Side-chain changes in a minibinder against an isochorismatase-like protein

Our target is an isochorismatase-like domain-containing protein from Peptoniphilaceae, or possibly one domain of it: MDISKSALILIDLQNGVTAVELNPHKAIQIIEKANHLINKFREENGFIVFVRTAFIDNKDILPADKKLRSLSDVKESFDQIDNRLSIRQNDYIVTKRGFSAFFGTDLDLELRRHGIENLVFAGVSTHIGIDTSAKDGYQLNYNIYFIEDAISAPKEKQHEFIVKEIFPLYGKVIKTEDLILD

Our starting design is a 70-residue helical minibinder: NPLLIFYEEALEDLEEKIPGLEDEKREEAQEIYDEAEELFEDFEERGYGASPEDFNAFLDKLMELQKAAS

Folding the sequences together gives this model.
């Protein structure tokens, strides 16, 4: 795989998600592996995409609740990228409001602008955001790769089924070491 | 909303672990689960009107449940 034509797509590694017990791969392990992947992609001029899911439309919150919209409590904000990730100020962040990182976003445009041919997925959850985003990428004619030891879900059985039976139908299932040690 | 599905699955996974706990731990975890579920249902009902504070309250209770069910 040519990393210079590849995008690392990090799905929902945000505070509200990484605080949850994940199976089989725990959040701390996923973050560690994601940081190794980020470093590899930066070294080889790959494209890095941080995806977060917007959970709450605060436009309906009354003015009396404006304290709740303060950014002063960054660590408790559920939709902010986990600060343990090696994110930089000018890194590309996609905000999704549905299952797929492509739905209602400029992701496909930005991938095309960077000459991307391969999508490399890590993050949460195996059967929701990862699977739906990857299927959209497949339909858009990207080559799909899944870093299975940097992907997880709340329920281990859902992860195992999707990785073993579904991902191989349309992508390649690999481990972090397969990319790092190339 | 995919995050609501994610948290519902997290609660279900923890609920499934409770029957396997020893008596005192089981009762404590069940009580914490009931509180976490109530906070989640309140949050889910508010949908677009939910706030970061409402979510943080649920998340704190979910963390407490994770410790109790371990």
């Amino acid at each position: 795989m040519d990393i210079s034509k590849s995008a690392l797509i990090l799905i929902d590694l945000q505070n509200g998600v990484t605080a949850v017990e994940l199976n089989p791969h725990k959040a701390i392990q996923i973050i560690e592996k994601a940081n190794h992947l980020i470093n590899k992609f930066r070294e080889e001029n790959g494209f890095i995409v941080f995806v977060r899911t917007a959970f709450i439309d605060n436009k309906d919150i009354l003015p009396a609740d404006k304290k709740l919209r303060s950014l002063s409590d960054v660590k408790e904000s559920f939709d902010q990228i986990d600060n343990r990730l090696s994110i930089r100020q000018n890194d590309y962040i996609v905000t999704k409001r549905g299952f797929s990182a492509f739905f209602g976003t400029d992701l496909d445009l930005e991938l095309r602008r960077h000459g991307i041919e391969n999508l490399v997925f890590a993050g949460v959850s195996t059967h929701i955001g990862i699977d739906t985003s990857a299927k959209d990428g497949y339909q858009l004619n990207y080559n799909i790769y899944f870093i299975e030891d940097a992907i997880s879900a709340p329920k281990e059985k859902q992860h195992e089924f999707i990785v073993k039976e579904i991902f191989p139908l349309y992508g390649k299932v690999i481990k972090t070491e397969d990319l790092i040690l190339d | 909303n995919p995050l609501l599905i994610f948290y519902e699955e997290a609660l279900e996974d923890l609920e499934e672990k409770i029957p396997g706990l020893e008596d005192e731990k089981r009762e404590e975890a069940q009580e914490i689960y009931d509180e976490a579920e109530e906070l989640f249902e309140d949050f889910e009902e508010r949908g677009y009107g939910a706030s970061p504070e409402d979510f943080n309250a649920f998340l704190d209770k979910l963390m407490e449940l994770q410790k109790a069910a371990s």

Every structure and outcome here is a computed prediction rather than a measurement, and real binding may differ.

The site has a hydrophobic middle and a polar rim. On the binder's first helix, L3 lies against target T53, F55 and F78, while binder F6 nestles among target V17, V20, L22, V124 and P154. At the rim, binder E9 hydrogen-bonds to target H127 and Q158, and binder K17 pairs with target E21. The third helix also contacts the site. Both chains have an F55, so watch whose it is.

Each round compares a changed binder with the parent sequence, the best design so far.

We begin with L3F+N56E, which ranks about level with the parent sequence, so neither change stays. The ring at binder position 3 keeps target T53 but trades target F55 and F78 for Q14. Binder position 56, in the third helix, only grazes the target with either side chain.

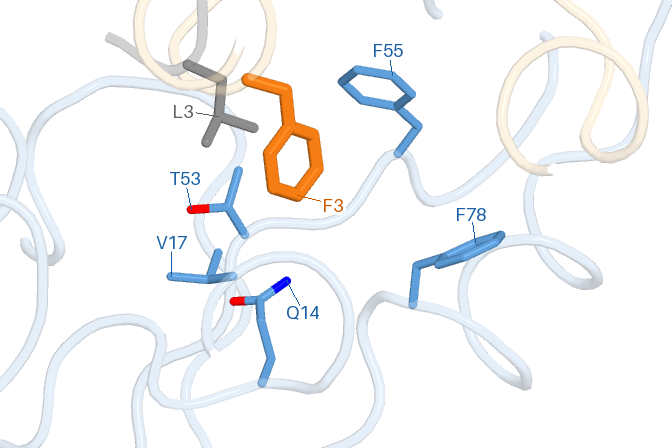
L3F beside target Q14, T53, F55 and F78, with the old side chain gray, the new one orange and target residues blue. Dashes in these pictures mark polar contacts in a single prediction; the text counts only contacts that most of the models share.

Round two, F43M+N56D, is a large predicted loss. Binder F43, in the second helix, rests on target F55 in the parent sequence, while binder N56 skims target D73. The variant cannot be placed reliably. Losing the aromatic pairing may matter, but we cannot separate the changes.

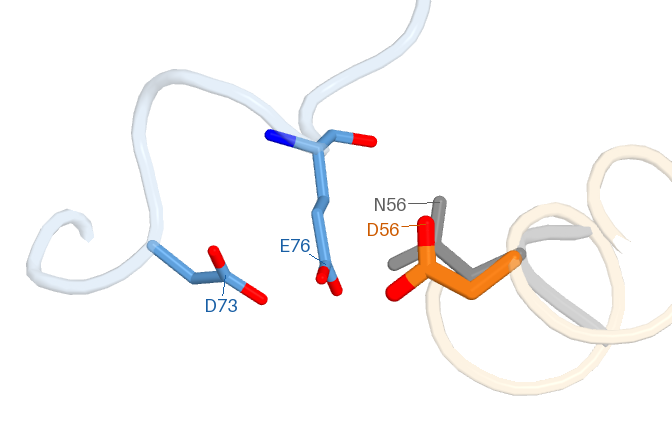
N56D near target D73 and E76, with the variant laid onto the earlier design's pose.

Next comes L3F+F55V, which ranks better and becomes the parent sequence. This time binder F3 lies against target V17, T53 and F55. Binder V55 keeps the old ring's contact with target F78 and adds target F55. Perhaps shrinking one hydrophobic side chain lets the larger one settle nearby, though F55V is never tried alone.

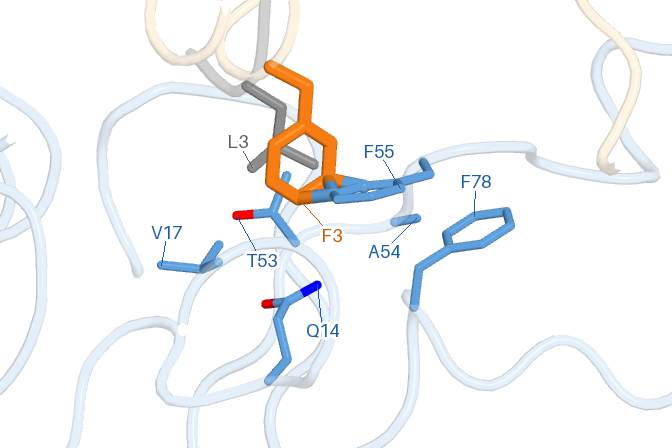
L3F among target V17, T53, F55 and F78.

With A10V+E53Q, the design ranks worse. Binder A10 lightly brushes target V20 and P154, whereas valine holds no stable contact, and binder position 53 has none either way. The pose shifts, costing binder Y7 its packing against target V20, and binder Q66 its packing against target E21. A branched side chain may fit poorly on this face of the first helix.

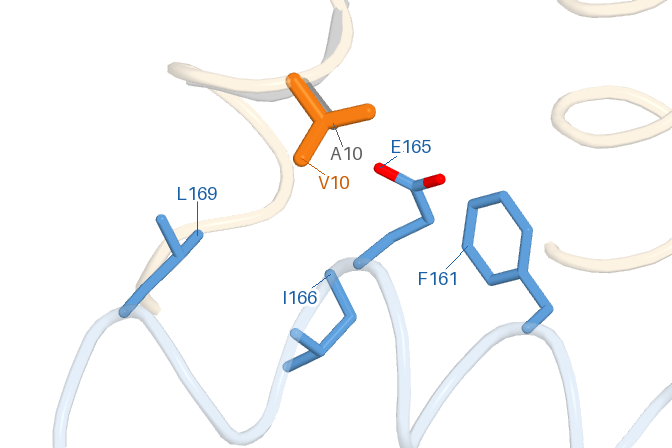
A10V with target F161, E165, I166 and L169, the old binder laid onto the new pose.

Round five tries K17N+L62V and gives a predicted loss. Neutral asparagine gives up the salt bridge from binder K17 to target E21, while binder position 62 still just grazes target V20. Binder D13 picks up a hydrogen bond to target N23, and binder F3 trades target V17 for F78. The missing charge pair is a plausible cause.

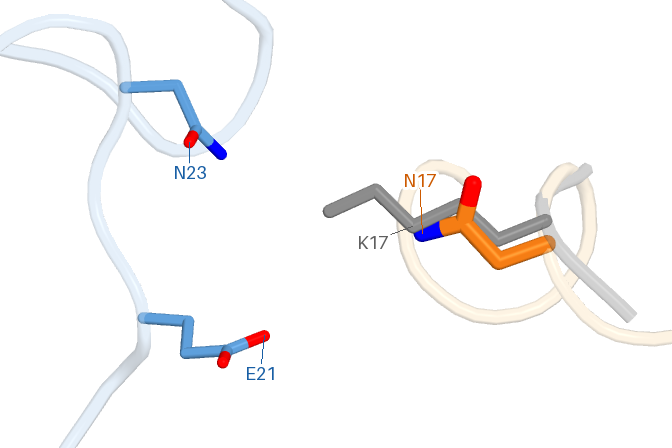
K17N beside target E21 and N23.

E9H+K17D ranks worse. Binder H9 keeps the hydrogen bond to target H127 and also bonds to target Q158, and binder E16 gains a salt bridge with target K155. But binder D17, now acidic, loses target E21. Both rounds that remove this lysine fall behind, which suggests its charge is useful.

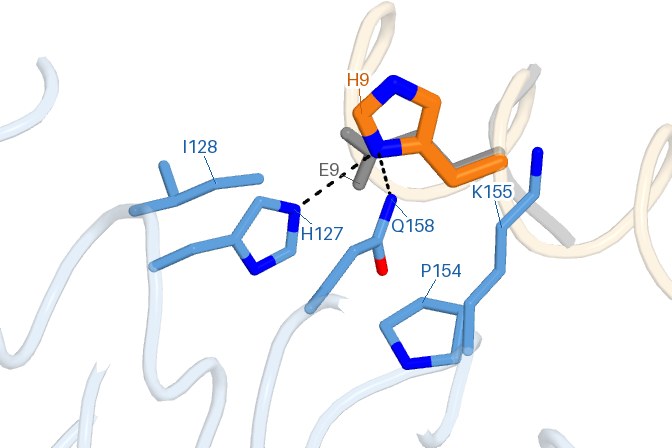
E9H near target H127, P154, K155 and Q158.

Now take D13Y+N56E, a predicted gain that we carry forward. Binder D13 hardly reaches the rim, but tyrosine spans the gap, lying against target E21 and N23 and hydrogen-bonding to that glutamate. Binder position 56 exchanges a hydrogen bond with target E76 for packing against target F78. Longer reach may help at either position.

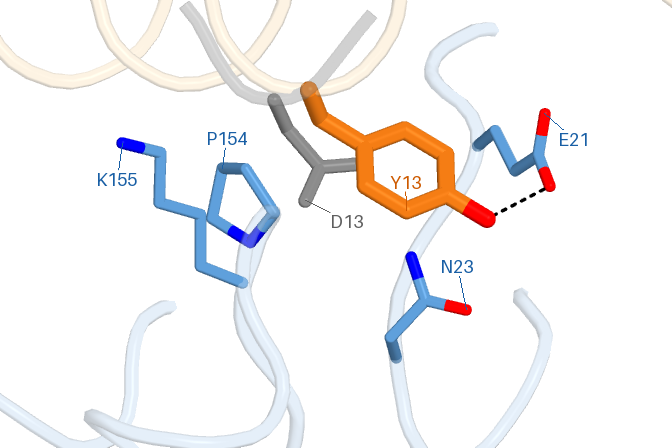
D13Y beside target E21, N23, P154 and K155.

In round eight, Y13H+L59T ranks far worse. Binder H13 still engages the rim, hydrogen-bonding to target E21 and N23. At binder position 59, small polar threonine loses leucine's contact with target F78. Binder E56 also leaves that ring, and binder P52 leaves target E76, so a loosened third helix may explain much of the drop.

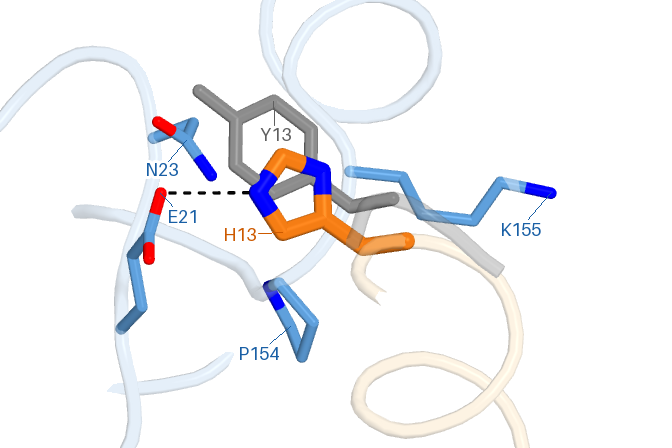
Y13H with target E21 and N23.

The pair Y13A+E56D brings a large predicted loss. Binder A13 retains none of tyrosine's contacts, and the binder adopts a different pose, with its D56 hydrogen-bonding to target H127 and Q158 instead of meeting target F78. Notice that new hydrogen bonds need not mean a better design.

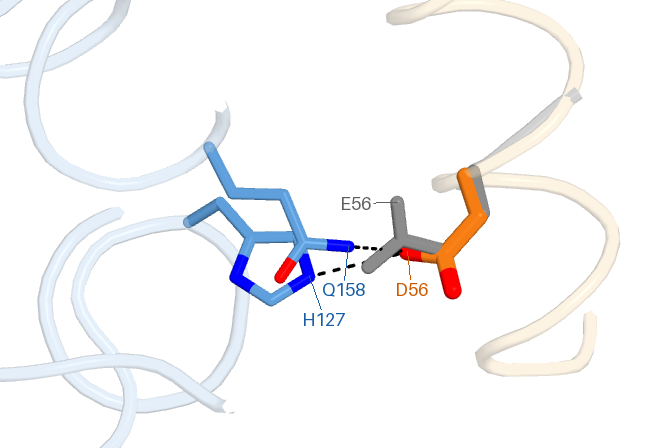
E56D near target H127 and Q158, the old binder laid onto the new pose.

Round ten makes I5R+F6Y and ranks far worse, with no dependable pose. In the parent sequence, binder I5 lies on target F99 and binder F6 fills the hydrophobic pocket. Adding a charge or a hydroxyl to these greasy surroundings could be costly, since polar groups need partners when they leave water.

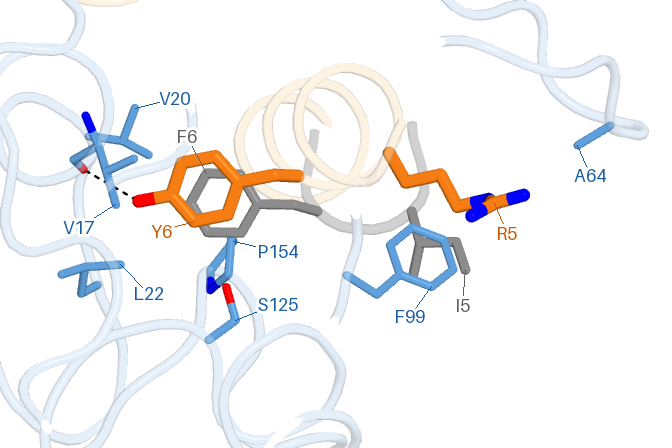
I5R+F6Y among target V17, V20, L22, F99 and P154.

Then P19A+Y48E ranks better, and both changes join the parent sequence. In a binder loop, Y48 lies against target D57 and shares a backbone hydrogen bond with it. Glutamate loses that bond but keeps the packing and forms a salt bridge with target K59, which may outweigh sitting near the like charge of target D57. Binder position 19 has no lasting target contact before or after, though replacing proline could steady the first helix.

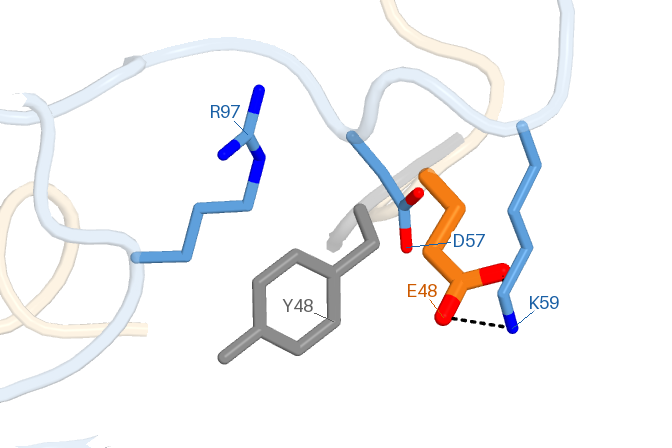
Y48E beside target D57, K59 and R97.

For Y7I+A50F, the predicted loss is large. Binder Y7 normally hydrogen-bonds to the backbone of target G16 and rests on target V20 and F55, while binder A50 skims target I56. Isoleucine cannot make that bond, and phenylalanine might crowd the loop, but the variant's placement is too uncertain to tell.

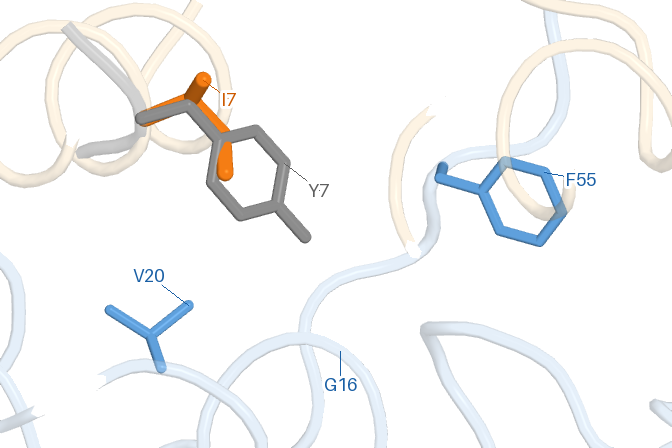
Y7I near target G16, V20 and F55.

Round thirteen, F6Y+Y7L, ranks far worse and yields no reliable pose. It adds a hydroxyl to the binder's pocket-filling ring and removes the one that reaches target G16. Together with the earlier rounds, this suggests each ring suits its own spot, although neither position is changed alone.

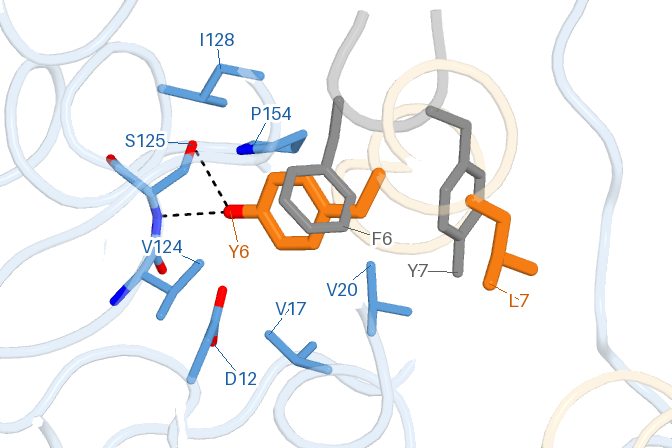
F6Y+Y7L among target V17, V20, V124 and P154.

Making E9T+P52Y gives a predicted loss. Binder Y52 keeps proline's contacts with target I56 and E76, adds target R69 and F78, and hydrogen-bonds to target D79. The shorter binder T9 still touches target P154 but drops the hydrogen bonds to target H127 and Q158. Those bonds may be worth more than the added surface, though the histidine round shows that keeping them is no guarantee.

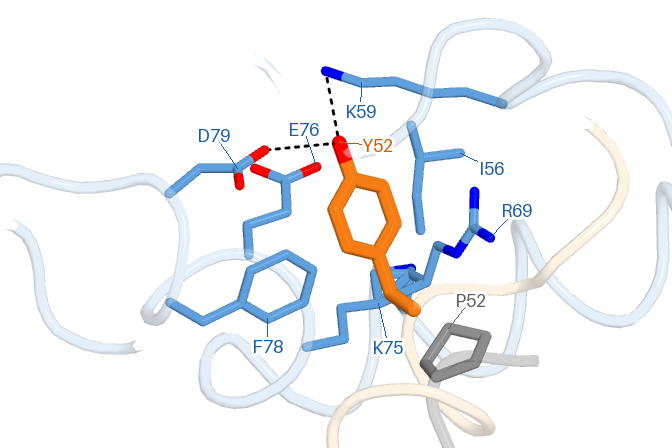
P52Y with target I56, R69, E76, F78 and D79.

F3W+Q66Y ranks far worse, leaving no trustworthy pose to inspect. Tryptophan may be too bulky for the place binder F3 holds beside target V17, T53 and F55. Binder Q66 hydrogen-bonds to the backbone of target A19 and E21, an arrangement that a rigid tyrosine is unlikely to copy.

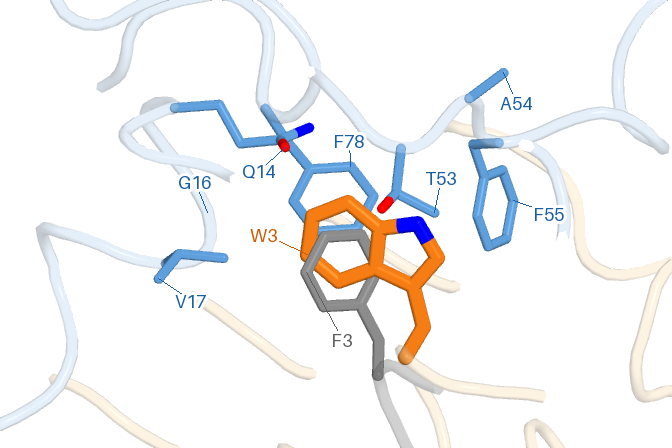
F3W beside target V17, T53, F55 and F78.

Round sixteen, E9V+A10G, produces a large predicted loss, and the binder cannot be positioned with confidence. Valine lacks the carboxylate that binder E9 offers target H127 and Q158. Glycine removes only light contact with target V20 and P154, but its flexibility may weaken the first helix.

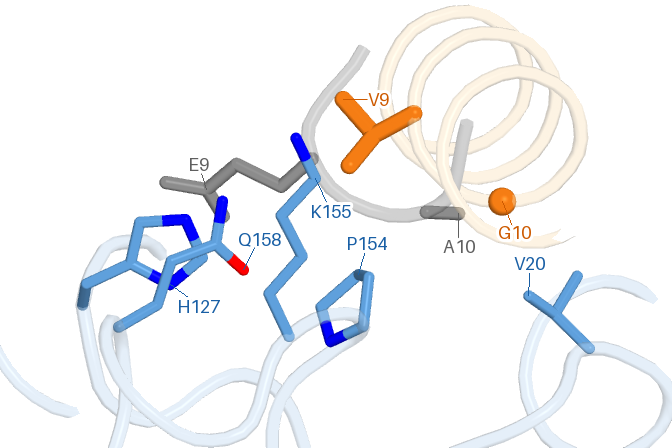
E9V+A10G near target V20, H127, P154 and Q158.

The best design overall comes from round eleven and carries L3F+D13Y+P19A+Y48E+F55V+N56E. It ranks far better than the start, and its interface is predicted with confidence.

Here is its sequence: NPFLIFYEEALEYLEEKIAGLEDEKREEAQEIYDEAEELFEDFEERGEGASPEDVEAFLDKLMELQKAAS

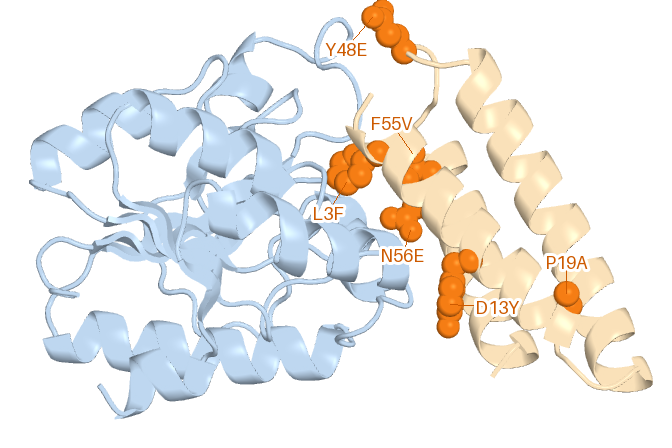
The whole final complex, with the target pale blue, the binder pale orange and side chains that differ from the start as orange spheres.

So what does this target want? The predictions favor an aromatic face on the binder's first helix: phenylalanine at 3 against target V17, T53 and F55, phenylalanine at 6 in the hydrophobic pocket, and tyrosine at 7 reaching the backbone of target G16. Around target F55 and F78, they favor the binder's aromatic F43, compact V55, long E56 and hydrophobic L59.

At the rim, they favor matched polar partners: binder E9 for target H127 and Q158, binder Y13 and K17 for target E21, binder E48 for target K59, and binder Q66 for the target backbone. Because changes come in pairs, each preference remains an inference. On that evidence, avoid added polarity at binder positions 5 and 6, oversized rings at 3 and 66, valine or glycine at 10, and changes that strip away the ring at 7 or the positive charge at 17.